The target is an HPt domain-containing protein from unclassified Betaproteobacteria.

Target sequence: MRMKIRLEVEPSLKELVPDFLENRRRDLERMRQALQAGDLAAIRDVGQNIRCFSRVYGFDDLTALGEEIRCAADECSTMRIVSLQGKLADYLSRVEIG

Starting minibinder sequence: MPSGRPLTDEELEEIVDRVVRRLARKNPALTEAELANLYRMGRRFLDAGRAEGEPLDDPEEVEAEVDRFLSNAAAEALEAARRRQ

Co-folded model of the target and the binder:
Amino acid sequence: MRMKIRLEVEPSLKELVPDFLENRRRDLERMRQALQAGDLAAIRDVGQNIRCFSRVYGFDDLTALGEEIRCAADECSTMRIVSLQGKLADYLSRVEIG
Amino acid sequence: MPSGRPLTDEELEEIVDRVVRRLARKNPALTEAELANLYRMGRRFLDAGRAEGEPLDDPEEVEAEVDRFLSNAAAEALEAARRRQ
């Protein structure tokens, strides 16, 4: 059974979504490396970046994830950051352009 | 002196256009299609902020925010183009 998340996007942005998603996967990798380095400022920057770009595309779930990551970094909550890293990875693995 | 009024759509359009022109000068590798995309993204960036209740009433502050966002977007566009080559 496959669970997928269909992204609805305005036609004028549709052809940009593959690059958008690849850039968010690179953000996830940046987050993983920052977490290993204990670099909370970098994690915060990743969360802010995900929020800003996702908001432009109208992807509300991703926008909320970016905000949660930013907040978890501000709170220095390593346990929450690990949890959110897993949620982001899962989300990005299930998303499809619909 | 604090601004008590939101910028008009024409003022916001002018800010986005100015930032995109500045980015084009700084990054001659950006294509016309990429510049058009940056313009659309800048407009949507401001629309989203306004929908969330951001006042958008200080032109210098708004331009700085647009510049920061679009500079990141331009860097991503150049990176994506490189990956395709």

All structures and binding outcomes described here are computed, not measured.

The mutant p.Glu79Thr, in binder helix 3, is predicted to bind worse than the starting design. Glu79 forms a salt bridge with target Arg26, whereas the short, neutral threonine makes no lasting contact. The lost charge pair is a likely cause, and Glu79 stays.

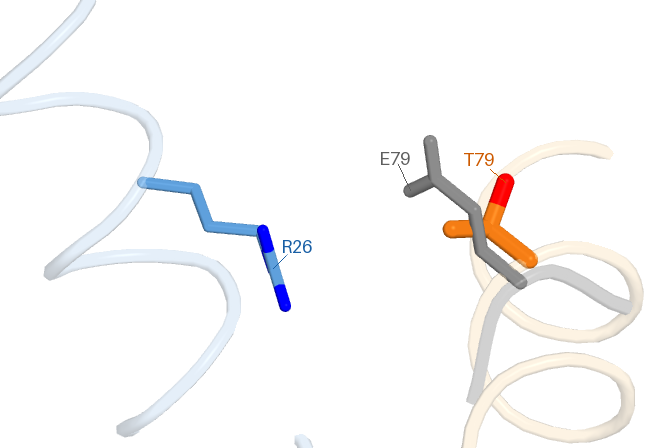
The substitution p.Glu79Thr beside target Arg26, with the old side chain in gray, the new one in orange and the target in blue. Only one of the repeated predictions is pictured each time, with dashes for its possible hydrogen bonds; a bond that most other predictions lack is treated as absent in the text.

With p.Arg40Lys in helix 2, the design is expected to be a stronger binder. Both side chains are positive and only graze target Ser12, so the contacts do not explain the gain. This mutant becomes the parent, the design on which further substitutions are made.

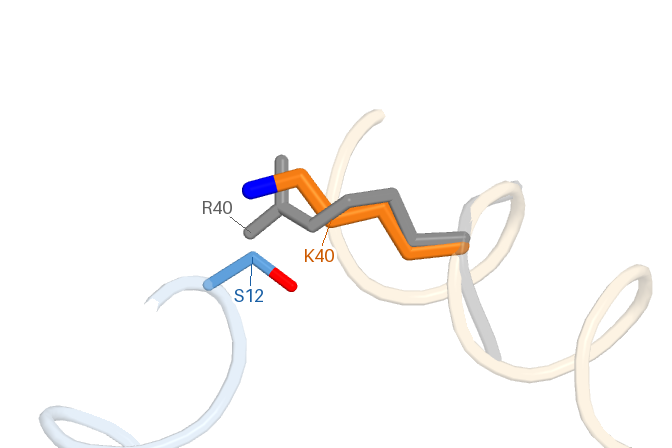
The substitution p.Arg40Lys with target Ser12.

In helix 3, p.Ala80Tyr is predicted to be highly damaging. Ala80 lies just within reach of target Asp19, and the mutant has no reliably modelled complex. A large aromatic ring may not fit where a methyl group sits, and alanine is retained.

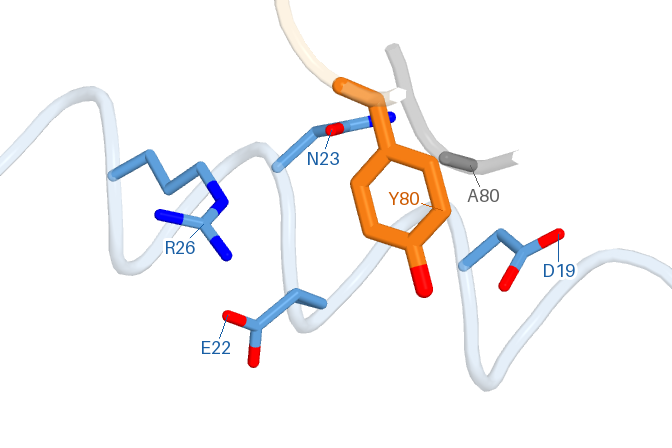
The substitution p.Ala80Tyr with target Asp19, Glu22, Asn23 and Arg26.

The helix 2 substitution p.Glu52Phe is expected to hurt binding. Phenylalanine lies against target Arg55, as glutamate does, but cannot form its salt bridge. Binder Met41 also shifts its contact from target Val56 to Phe53. The lost charge, the added bulk or this shift could be responsible, and the parent is kept.

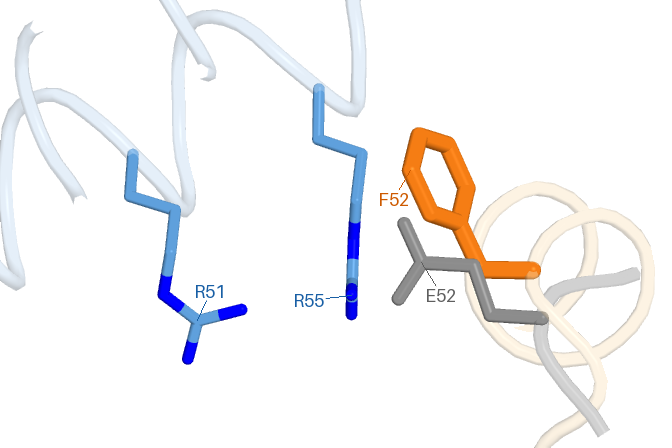
The substitution p.Glu52Phe with target Arg51 and Arg55.

Together, p.Asn72Asp and p.Glu79Asp in helix 3 are predicted to destabilize the complex severely. In the parent, Asn72 rests on target Phe53, and Glu79 pairs with target Arg26 and Arg30. The mutant cannot be placed with confidence and is dropped. A charge beside the aromatic ring or a shorter reach toward the arginines may be costly, but this mutant does not separate the two.

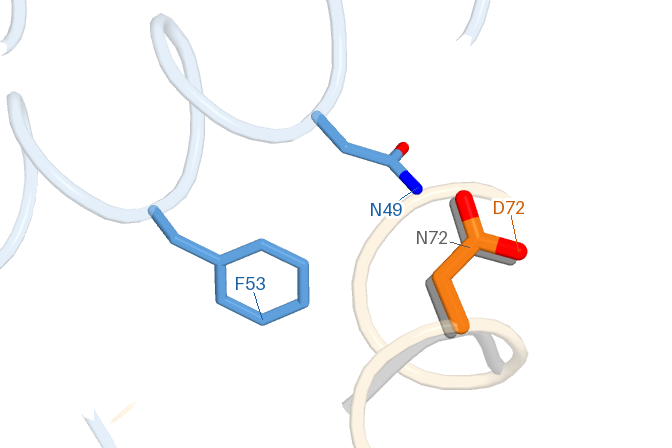
The substitution p.Asn72Asp with target Asn49 and Phe53.

Combining p.Met41Phe in helix 2 with p.Phe69Leu in helix 3 gives what is expected to be a much weaker binder. Met41 contacts target Val56, while Phe69 covers target Cys52, Phe53 and Val56. No dependable binding mode emerges for the mutant, which is discarded. Both new residues are hydrophobic, suggesting that this patch needs a particular shape as well as nonpolar character.

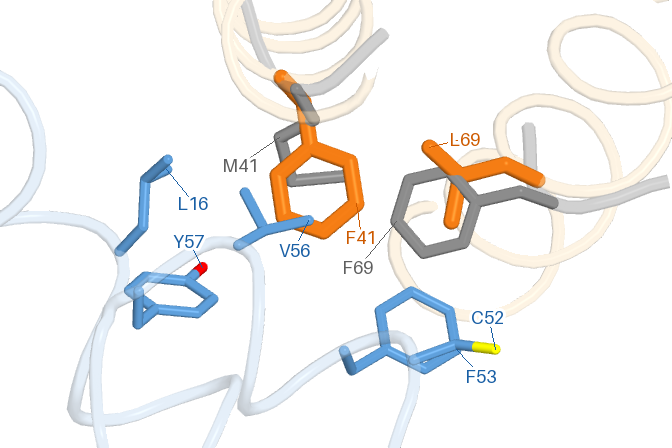
The substitutions p.Met41Phe and p.Phe69Leu with target Leu16, Cys52, Phe53, Val56 and Tyr57.

The helix 3 pair p.Glu76Asp and p.Arg84Ala is predicted to bind far worse. Despite the nearby negative charge of target Asp27, Glu76 hydrogen-bonds to target Asn23 and Asn49, pairs with Arg24 and lies against Phe53. Binder Arg84 forms a salt bridge with target Asp19. The mutant's position on the target is uncertain, and neither change is kept. Aspartate may be too short for this polar network, although alanine's inability to pair with Asp19 could also contribute.

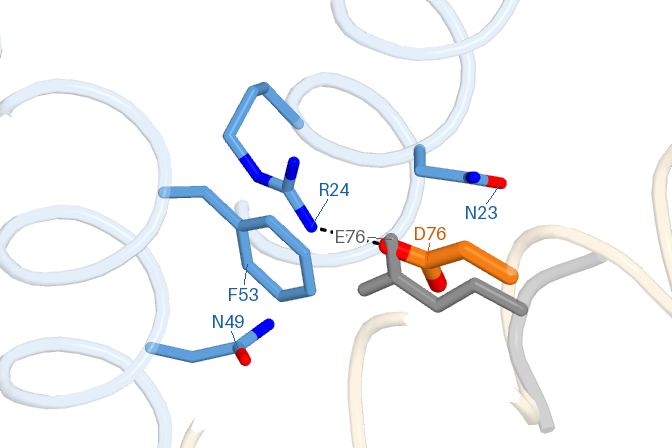
The substitution p.Glu76Asp with target Asn23, Arg24, Asn49 and Phe53.

Introducing p.Arg44Glu in helix 2 with p.Arg84Tyr in helix 3 is expected to hurt greatly. Arg44 pairs with Glu10 in a target loop, contacts target Leu13 and Val56, and hydrogen-bonds to the Val56 backbone. The mutant yields no trustworthy complex and is set aside. Glutamate would plausibly repel Glu10, and tyrosine cannot replace the salt bridge to target Asp19, so either substitution may be at fault.

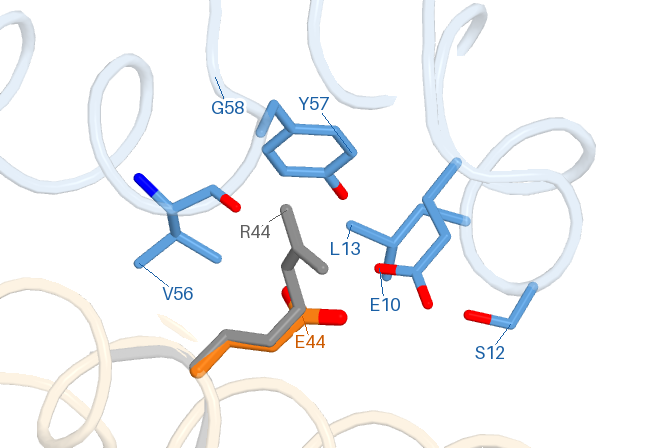
The substitution p.Arg44Glu, laid onto the parent's pose, with target Glu10, Leu13 and Val56.

The mutant carrying p.Ala33Gln and p.Gly49Ala, both in helix 2, is predicted to bind better. Position 33 has no persistent target contact before or after, and position 49 only brushes target Arg55 in both designs. The contacts offer no explanation, though replacing glycine with alanine often steadies a helix. Both substitutions enter the parent.

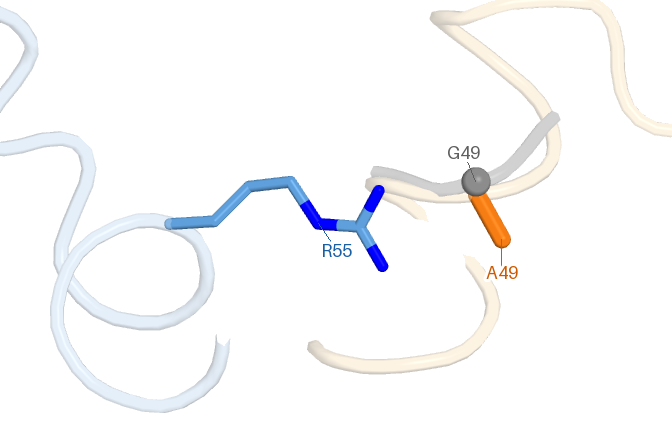
The substitution p.Gly49Ala with target Arg55.

For p.Asn37Ala in helix 2, the prediction is a much weaker binder. Asparagine and alanine both sit against target Leu16, so the contacts do not account for so large a loss. The size or hydrogen-bonding capacity of the amide may matter, and Asn37 remains.

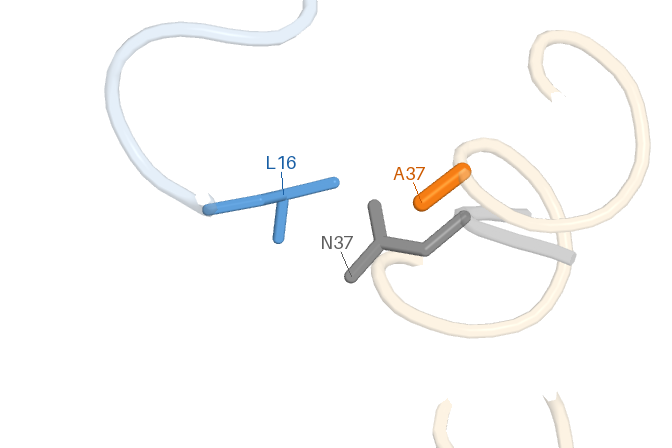
The substitution p.Asn37Ala with target Leu16.

Paired in helix 2, p.Met41Val and p.Glu52Ala are predicted to be advantageous. Valine keeps methionine's contact with target Val56, while alanine gives up the salt bridge to target Arg55 and scarcely reaches it. The compact valine may fit the hydrophobic patch better, but neither substitution can be credited alone. The salt bridge appears dispensable here, so its loss may not be the whole reason for the earlier Phe52 result. This mutant is the new parent.

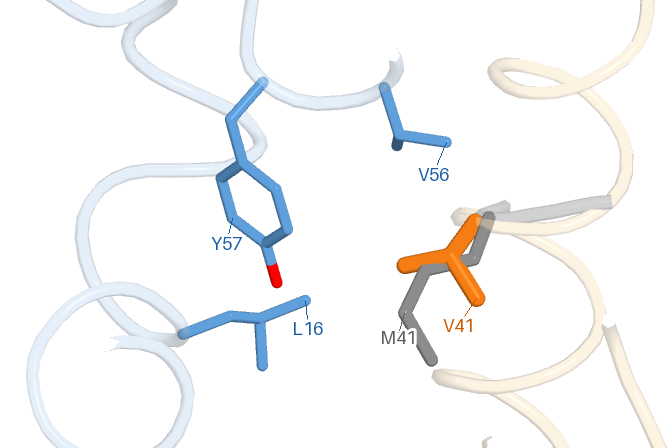
The substitution p.Met41Val with target Leu16, Val56 and Tyr57.

The combination of p.Val41Met and p.Phe69Leu is predicted to destabilize the complex greatly. In the parent, Val41 meets target Val56 and Phe69 spans target Cys52, Phe53 and Val56. The mutant has no reliable placement and is not adopted. Earlier parents accommodate Met41, and both mutants containing Leu69 fare badly, which points to loss of the aromatic ring without isolating it.

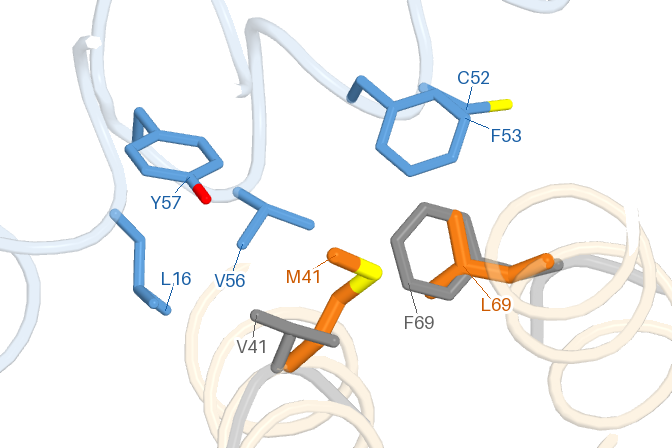
The substitutions p.Phe69Leu and p.Val41Met, laid onto the parent's pose, with target Leu16, Cys52, Phe53, Val56 and Tyr57.

In helix 2, p.Arg44Ala with p.Ala49Gln is predicted to be tolerated, with little net change. Ala44 still touches target Leu13 but loses the salt bridge to Glu10, while Gln49 gains a hydrogen bond to target Arg55. Binder Lys40 also loses its contacts with target Ser12 and Leu13, and binder Ala48 its contact with Arg55. The new bond may offset these losses, or they may matter little. The parent is unchanged.

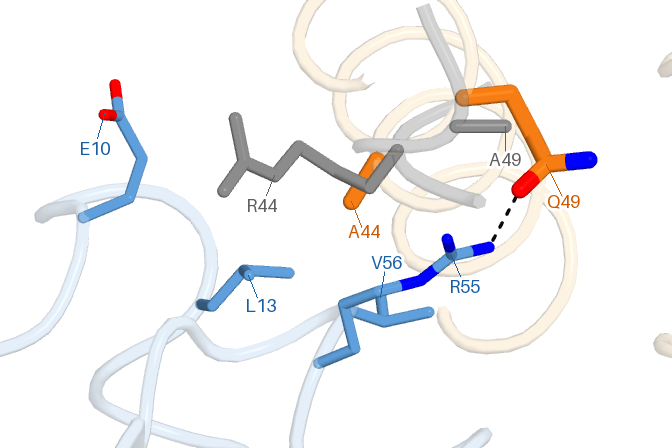
The substitutions p.Arg44Ala and p.Ala49Gln with target Glu10, Leu13, Arg55 and Val56.

The mutant p.Lys40His is expected to be a weaker binder. In this parent, Lys40 hydrogen-bonds to the backbone of target Ser12 and lies along Leu13. Histidine also hydrogen-bonds to Ser12 and rests against both residues, so missing contacts do not explain the result. Lysine, which is retained, may suit the site better than the rigid, mostly neutral ring or the bulkier arginine.

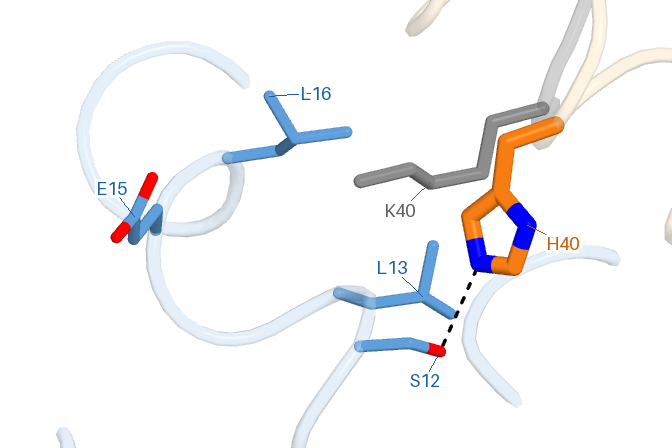
The substitution p.Lys40His with target Ser12, Leu13, Glu15 and Leu16.

Jointly, p.Ala49Gly and p.Glu79Asp are expected to leave binding about the same and are not carried forward. Position 49 remains at the fringe of target Arg55. The shorter Asp79 loses the salt bridges to target Arg26 and Arg30, only grazing the latter. Given the threonine result, a negative charge near these arginines may matter more than direct pairing. This also casts suspicion on Asp72 in the earlier double mutant.

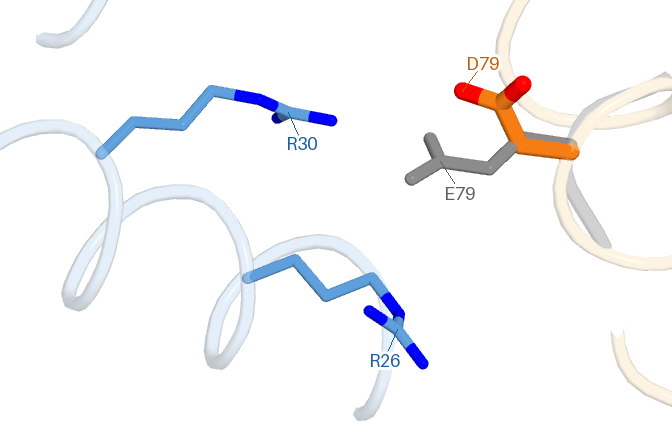
The substitution p.Glu79Asp with target Arg26 and Arg30.

In helix 3, p.Arg82Ala is predicted to be neutral. Neither residue makes sustained contact with the target. Binder Glu79 loses its salt bridge to target Arg26, again suggesting that this pairing is not essential, and the parent stands.

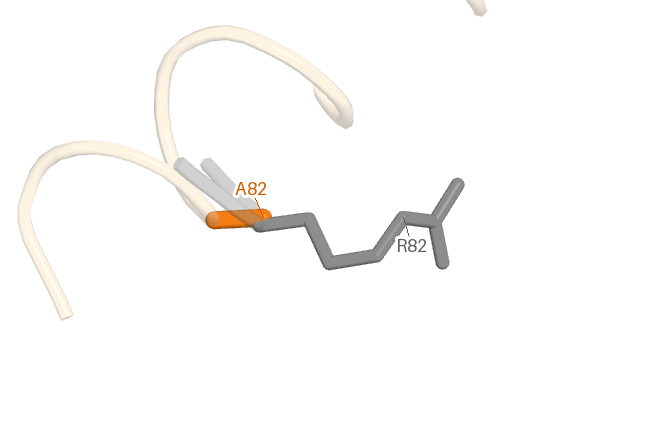
The substitution p.Arg82Ala, with no target residue close enough to be drawn.

The best design carries p.Ala33Gln, p.Arg40Lys, p.Met41Val, p.Gly49Ala and p.Glu52Ala. It is predicted to bind far better than the starting design, with a confidently modelled interface.

Final minibinder sequence: MPSGRPLTDEELEEIVDRVVRRLARKNPALTEQELANLYKVGRRFLDAARAAGEPLDDPEEVEAEVDRFLSNAAAEALEAARRRQ

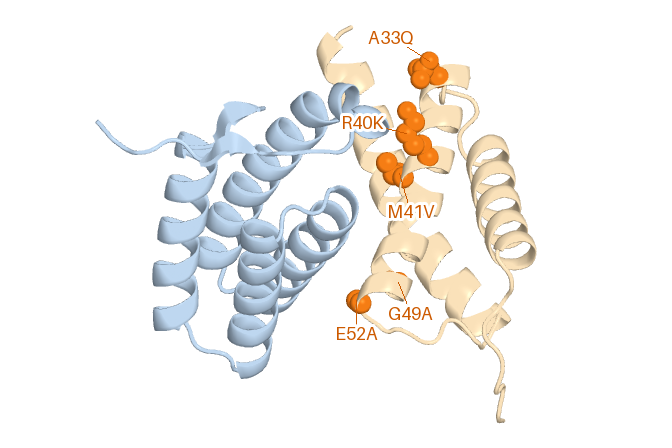
The final complex, with the target in pale blue, the binder in pale orange and side chains that differ from the start as orange spheres.

The predictions favor close hydrophobic packing on target Cys52, Phe53 and Val56, supplied by an aromatic Phe69 and a compact Val41, with binder Phe45, Asn72 and Ala73 alongside. Near target Ser12, Leu13 and Leu16, they favor Lys40 and Asn37. On the polar side, the modelled interface uses the reach of Glu76 to engage target Asn23, Arg24 and Asn49, and an acidic residue at 79 near target Arg26 and Arg30. The salt bridges from binder positions 44 and 52 appear negotiable, and target Arg55 pairs with Glu54 in a binder loop in the final model.

The predictions disfavor aromatic bulk at binder positions 52 and 80, alanine at 37, histidine at 40 and threonine at 79. Leu69, Asp72, Asp76, Glu44, Phe41 and replacement of Arg84 also warrant caution, although each is seen only in double mutants.